Designing a nanobody against a DUF4242 domain-containing protein

The target is a DUF4242 domain-containing protein from Candidatus Atribacteria bacterium CG2_30_33_13.

Target sequence: MINKDWLPVYRERRSRLIPSQLPGRLKTKEVKKMAKFLVVHPVGKELTAEAATPFAKALKANHTIDAYWIGSRYAREEGKLYCEFDAKDAESIRQVLAKAAKIAGELPTEGIYKIELMINSEDFR

Starting nanobody, numbered sequentially along the chain: QVQLVESGGGLVQTGDSLRLSCAASGRTVSNYNMGWFRQAPGKERELVAAIIPSGEFTYYADFAKGRFTISRDNAKNMLYLRMSSLKPEDTAVYYCAAARRAFLFDRAKGYDYWGQGTQVTVSS

This is the structural model for those sequences.
């Protein structure tokens, strides 16, 4: 049985409402469902901040509401870069990564994982 | 498959300028990180300069800063190195290199394709 004591602090984070335009309700924007993704890049054990900078700048300049780069963490011993995105789907992330690759070179990608449950210690007493 | 051919090397005097060219073939390299490396006798191959696909970012070894300029022409599939204020210490075989992957553009191990090199000799 699922332990429901921690479920109340799990909140739906997948839906967003976009404000309607004024003065007219002539158009309304659709509610987009967004999810959190973990993206894993096997970059090797020799990544430096300087070497990562051109790609990071290209990614920041080209990320979108549909694939929004939140940040990245590097684990040197594993040789992997872990990138967090808020995105519509994995394909939107691939498209943004491909745009950045045309600017700064290809970033090998091992996997793009949709995060469907987040458990945070601050949600528990 | 990418083939790289350097040209423009030769014998010059201290203080001279020289322009190296690298012609890429087999496929376009417009999405590749490109670099110039050099190797003097008895030394390890070392980075001279690197440039990302867009050309918006360049990287120079300390000895090259202020004297050398890397550039690329993606429409012609070409890489260039303009060297000025040449010194005898710049004597080496110069290599063009290409890498599809980001992040290791400043190291030889990050490059997948190499030219055969062009000799630059700077006399006193």
């Amino acid at each position: 049985m699922i332990n429901k004591d921690w479920l109340p602090v799990y909140r739906e984070r997948r839906s967003r409402l976009i404000p309607s335009q004024l003065p007219g309700r002539l158009k309304t924007k659709e509610v987009k469902k967004m999810a959190k993704f973990l993206v894993v890049h096997p970059v090797g054990k020799e990544l430096t901040a300087e070497a990562a900078t051109p790609f990071a700048k290209a990614l920041k300049a080209n990320h979108t509401i549909d694939a929004y780069w939140i940040g990245s963490r590097y684990a040197r011993e594993e040789g992997k870069l872990y990138c967090e995105f808020d995105a519509k789907d994995a394909e939107s992330i691939r498209q943004v990564l491909a745009k950045a690759a045309k600017i700064a070179g290809e970033l090998p990608t091992e996997g793009i994982y949709k995060i469907e449950l987040m458990i945070n210690s601050e949600d528990f007493r | 498959q990418v083939q790289l051919v350097e040209s423009g090397g030769g014998l010059v005097q201290t203080g001279d300028s020289l322009r190296l060219s690298c012609a890429a073939s087999g496929r376009t390299v417009s999405n590749y990180n490109m670099g110039w490396f050099r190797q003097a006798p008895g030394k390890e191959r070392e980075l001279v300069a690197a440039i990302i696909p867009s050309g918006e970012f360049t990287y120079y070894a300390d000895f090259a800063k202020g004297r050398f300029t890397i550039s690329r022409d993606n429409a012609k599939n070409m890489l260039y190195l303009r060297m000025s204020s040449l010194k005898p210490e710049d004597t080496a075989v110069y290599y063009c290199a290409a890498a599809r992957r980001a992040f290791l553009f400043d190291r030889a191990k990050g490059y997948d394709y190499w030219g055969q090199g062009t000799q630059v000799t700077v006399s006193s």

All structures and binding effects here are computed, not measured, and may be mistaken.

1. What happens if the binder takes Asn31 to Arg and Phe57 to Tyr, where the old residues rest on target Lys102 and Pro54 respectively? Computed binding goes up, and both mutations are kept. Tyr57 stays on Pro54 and adds a hydrogen bond to target Glu50, while Arg31 lies against Lys102 despite their like charges. The new hydroxyl is a plausible source of the gain, but neither mutation is tested alone.

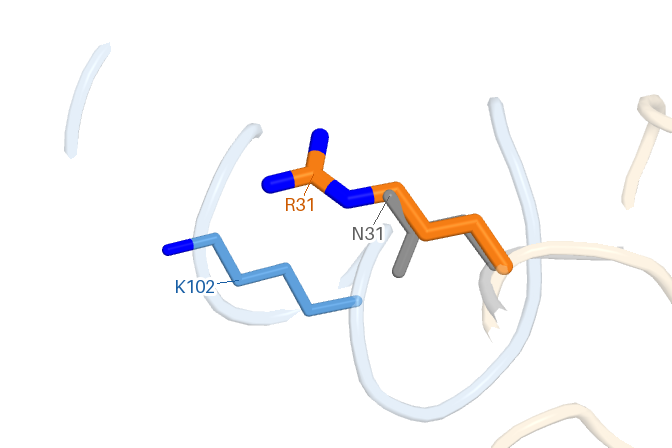
Binder Asn31 to Arg beside target Lys102, with the old side chain gray, the new one orange and the target blue. These views use one predicted model apiece and draw its polar contacts as dashes; the description keeps to bonds found in a majority of the models.

2. Binder Arg101 touches target Pro108, and binder Ala102 sits on target Gly105 with a backbone hydrogen bond to Glu106. How do Arg101 to Phe and Ala102 to Gly fare? The modelled interface deteriorates sharply. Phe101 covers target Glu106, Leu107 and Pro108, and Gly102 keeps the backbone bond, but binder Arg100 loses its own backbone bond and salt bridge to Glu106. Glycine may leave this CDR3 loop too flexible.

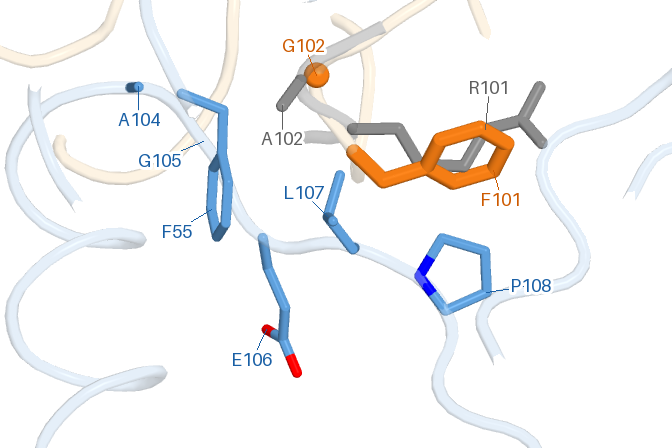
Binder Arg101 to Phe and Ala102 to Gly, with target Phe55 and Ala104 through Pro108.

3. What about Ala102 to Asn at that same spot, together with Phe105 to Leu, replacing a binder ring that lies on target Ala51 and Pro54? The pair is expected to hurt badly. No reliable bound arrangement emerges, so there are no contacts to explain the loss.

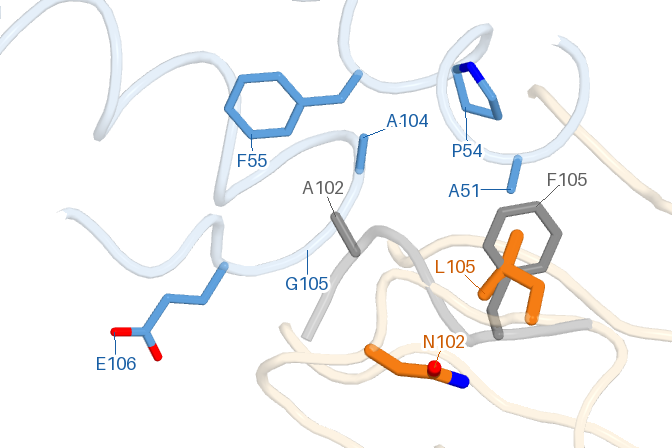
Binder Ala102 to Asn and Phe105 to Leu, overlaid on the earlier pose near target Ala51, Pro54, Gly105 and Glu106.

4. Suppose Arg101 to Phe, beside target Pro108, comes with Leu104 to Ser, at a binder position with no stable contact. Which way does it go? The modelled interface improves, making this the best design so far. Phe101 now nestles against target Phe55, Gly105, Glu106 and Leu107, while Ser104 only grazes the target. Binder Ala102 releases Glu106, and binder Phe103 gains a backbone hydrogen bond to target Thr48. The new ring seems to suit this largely nonpolar patch, though round 2 suggests that any benefit depends on its neighbours.

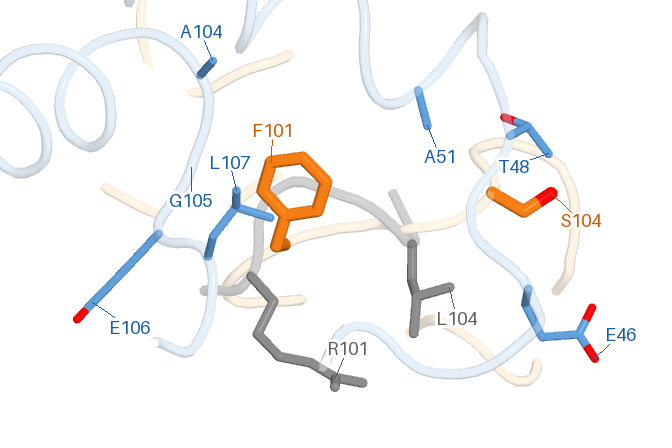
Binder Arg101 to Phe and Leu104 to Ser, with target Glu46, Thr48, Ala51 and Ala104 through Leu107.

5. Binder Glu56 only brushes target Ile103, and binder Ala102 now hardly reaches target Ala51. Do Glu56 to Asp and Ala102 to Gly matter? Computed binding goes down steeply. Asp56 has no lasting contact, and Gly102 bonds to the backbone of target Glu106, while binder Arg100 loses both links to it and binder Phe101 leaves target Phe55. The alanine may matter more for loop shape than for direct contact.

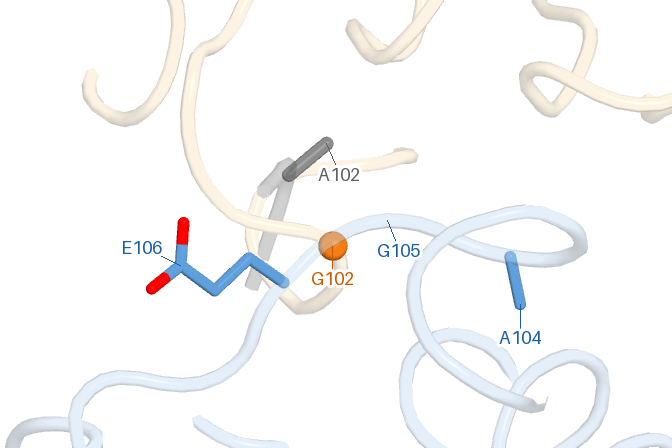
Binder Ala102 to Gly near target Ala104, Gly105 and Glu106, with the old binder overlaid on the new pose.

6. And if Ala102 to Gly, by target Ala51, is paired with Asp112 to Lys, where the binder makes no steady contact? This variant is inferior by the score. Lys112 finds no partner, and Gly102 again bonds to target Glu106 as binder Arg100 loses its backbone bond there, suggesting the same loop rearrangement.

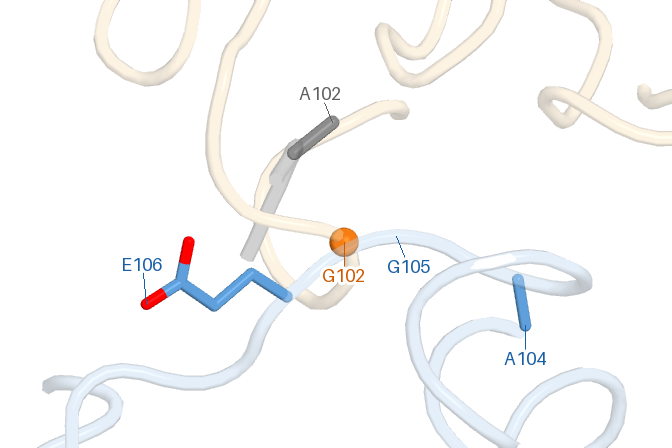
Binder Ala102 to Gly with target Ala104 through Glu106, the old binder superimposed on the new pose.

7. Binder Ala108 also lacks a regular partner on the target. What comes of Ala108 to Glu with Ala102 to Gly? The modelled interface deteriorates greatly. The binder shifts, Glu108 stays unengaged, and Gly102 once more takes up target Glu106 as binder Arg100 lets go. Glycine is never tried alone, but losses with four different companions make it the likely cause.

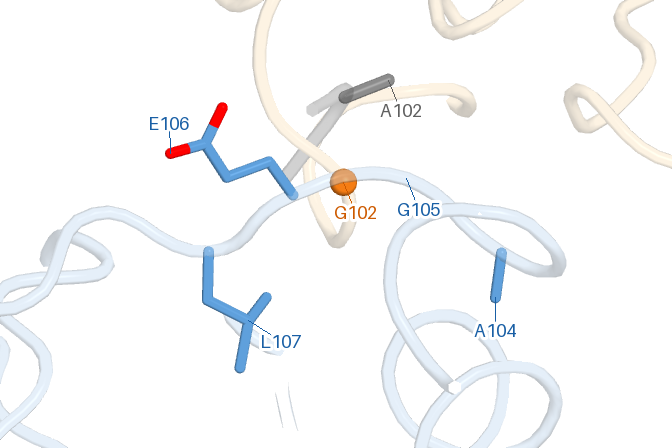
Binder Ala102 to Gly beside target Ala104 through Leu107, with the old binder placed on the new pose.

8. Binder Asn33 hydrogen bonds to the backbone of target Ala104. What follows from Asn33 to Leu, plus Glu56 to Asp at the fringe of target Ile103? Computed binding goes down. Neither new residue holds a contact, and binder Arg100 loses its links to target Glu106. Leucine's side chain cannot hydrogen bond, which probably contributes, although Asp56 may share the blame.

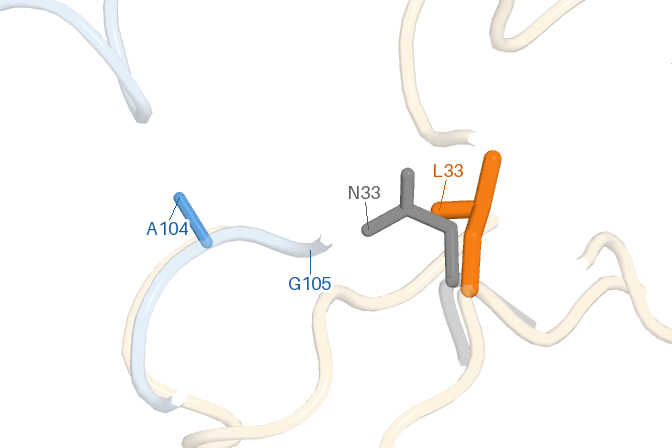
Binder Asn33 to Leu, with target Ala104 and Gly105.

9. Binder Ile52 fits against target Pro54, Ile103 and Ala104, while binder Ser104 skims target Glu46, Thr48 and Ala51. How do Ile52 to Ser and Ser104 to Gly compare with the best design so far? They are expected to hurt. Ser52 hydrogen bonds to the backbone of target Ile103, and Gly104 has no stable contact. The polar bond may not repay the lost hydrophobic packing, and glycine may loosen CDR3.

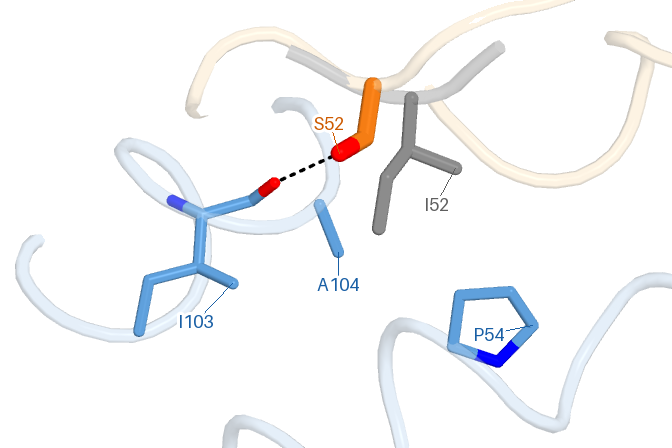
Binder Ile52 to Ser among target Pro54, Ile103 and Ala104.

10. In the binder's CDR2, Pro53 lies along target Ile103, Ala104 and Gly105, and Ser54 touches Ile103 and hydrogen bonds to its backbone. What do Pro53 to Leu and Ser54 to Leu do? The result is far inferior by the score. Leu53 meets target Lys102 and Ile103, and Leu54 keeps only the bond between backbones. This turn probably favors compact residues, with proline's rigidity and serine's hydroxyl.

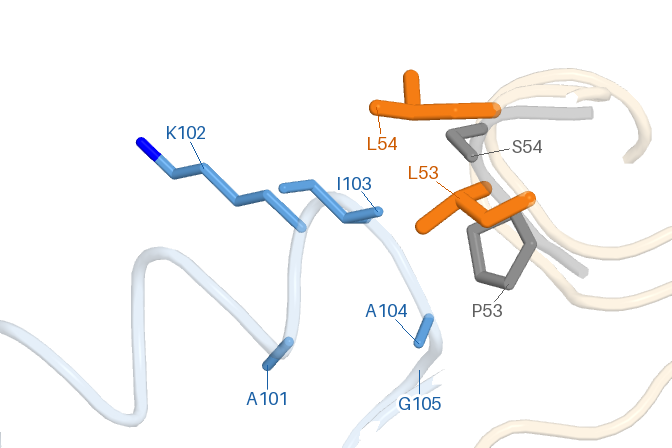
Binder Pro53 to Leu and Ser54 to Leu along target Ala101 through Gly105.

11. Binder Arg107 forms a salt bridge with target Glu46, which binder Ser104 lightly touches. Where do Ser104 to Phe and Arg107 to Phe lead? The modelled interface deteriorates. The rings merely graze target Val43 and Glu46 respectively, so a charge pair appears to be traded for very little packing.

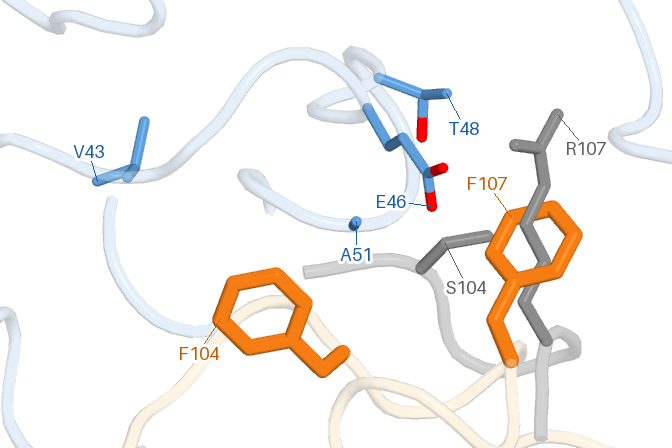
Binder Ser104 to Phe and Arg107 to Phe, with target Val43, Glu46, Thr48 and Ala51.

12. Binder Phe103 contacts target Val43, Leu47 and Pro108 and bonds to the Thr48 backbone, while binder Ile52 covers target Pro54, Ile103 and Ala104. What is the effect of Ile52 to Gly with Phe103 to Asn? Computed binding goes down a long way. Gly52 scarcely reaches target Ile103. Asn103 still touches Val43 and Pro108 and bonds to the Val43 backbone, but gives up Leu47 and Thr48. Removing two hydrophobic side chains is the likely cost.

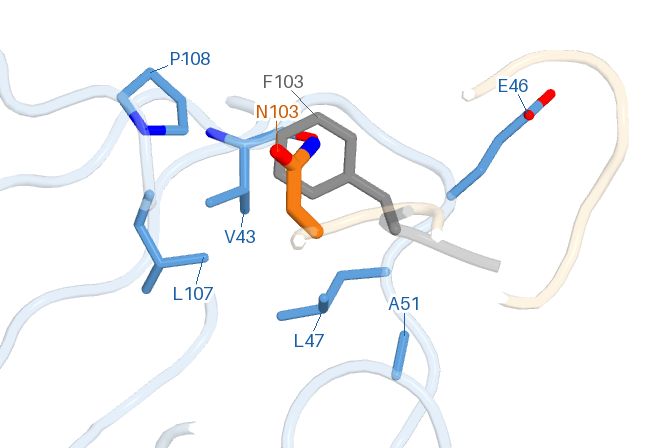
Binder Phe103 to Asn, with target Val43, Leu47, Leu107 and Pro108.

13. Binder Arg100 holds target Glu106 by backbone and charge, and binder Phe101 spans target Phe55 and Gly105 through Leu107. How about Arg100 to Ser and Phe101 to Val? These mutations are expected to hurt severely. The binder shifts, Ser100 hardly meets Glu106, and Val101 rests on target Pro108 instead. Presumably serine lacks the needed charge and valine the reach, though their shares cannot be separated.

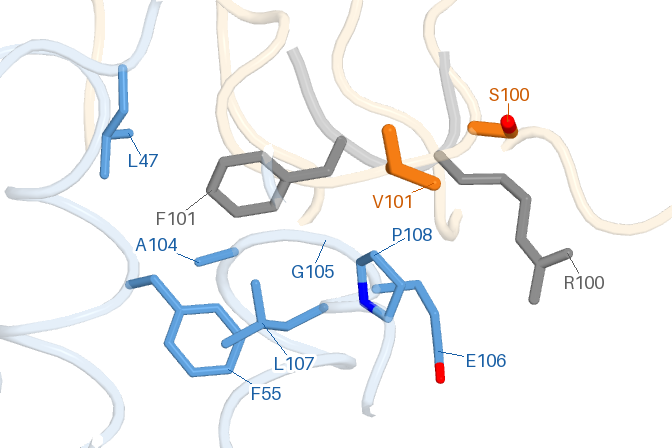
Binder Arg100 to Ser and Phe101 to Val, with target Leu47, Phe55 and Ala104 through Pro108.

14. What if the binder takes Phe101 to Asn on that same patch, along with Tyr59 to Phe, where the tyrosine leans on target Glu50? By the score, the variant is much inferior. Phe59 loses steady contact, while Asn101 bonds to the backbone of target Val43 and touches Pro108. Binder Arg31 now engages target Glu106, and binder Ile52 leaves target Pro54 and Ile103. Losing the ring at 101, the hydroxyl at 59, or both seems to unsettle the wider fit.

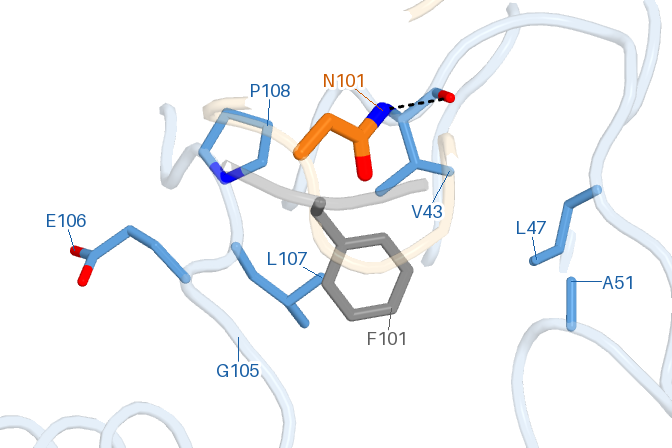
Binder Phe101 to Asn, with target Val43, Leu47, Ala51 and Gly105 through Pro108.

15. Binder Arg31 sits against the like-charged target Lys102, and binder Pro53 against target Ile103 through Gly105. What do Arg31 to Tyr and Pro53 to Val bring? Computed binding goes down. Tyr31 only brushes Lys102 and Gly105, while Val53 touches Lys102 and bonds to the Ile103 backbone. Binder Arg100 again loses its bonds to target Glu106, which may outweigh any relief from charge repulsion.

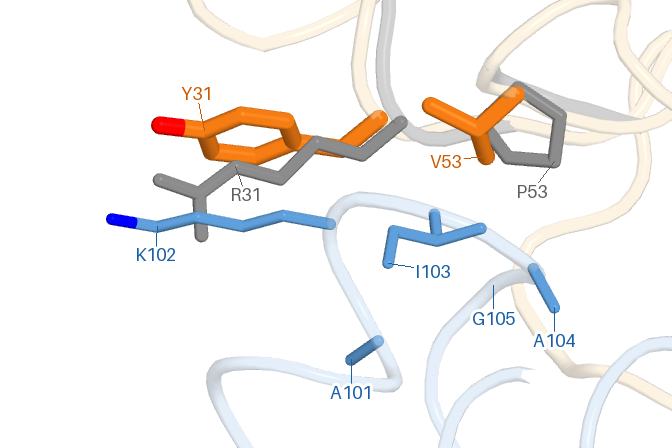
Binder Arg31 to Tyr and Pro53 to Val beside target Ala101 through Gly105.

The best design overall comes from round 4 and carries Asn31 to Arg, Phe57 to Tyr, Arg101 to Phe and Leu104 to Ser. It is predicted to bind better than the starting nanobody, with moderate confidence in its modelled interface.

Final sequence: QVQLVESGGGLVQTGDSLRLSCAASGRTVSRYNMGWFRQAPGKERELVAAIIPSGEYTYYADFAKGRFTISRDNAKNMLYLRMSSLKPEDTAVYYCAAARFAFSFDRAKGYDYWGQGTQVTVSS

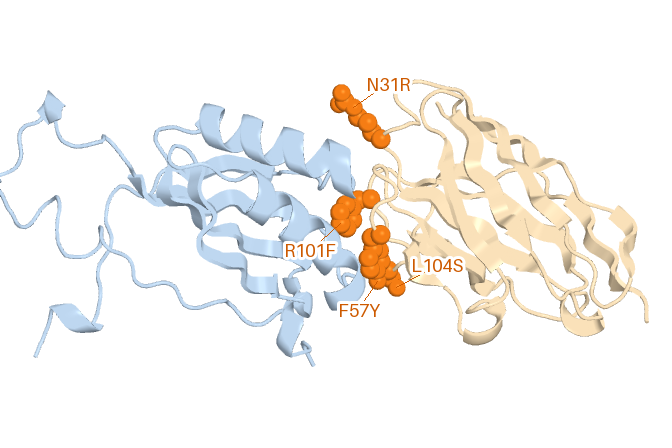
The final complex, with the target pale blue, the binder pale orange and the mutated side chains as orange spheres.

What, then, does this target want from a binder? The predictions favor hydrophobic anchors: Phe101 by target Phe55 and Leu107, Phe103 by target Val43, Leu47 and Pro108, Phe105 by target Glu50 and Ala51, and Ile52 by target Pro54 and Ile103. They favor positive partners for the target's Glu106 and Glu46, supplied by binder Arg100 and Arg107. Along the target's Ile103 through Gly105 they prefer the binder's compact Asn33, Pro53 and Ser54, with binder tyrosines 57 and 59 over target Pro54 and Glu50.

The predictions disfavor glycine in place of binder Ala102, small or polar replacements for the anchors, bulk in the CDR2 turn, and changes that pull Arg100 off target Glu106, a recurring feature of the inferior variants. Since all mutations come in pairs, each preference for a single position remains an inference.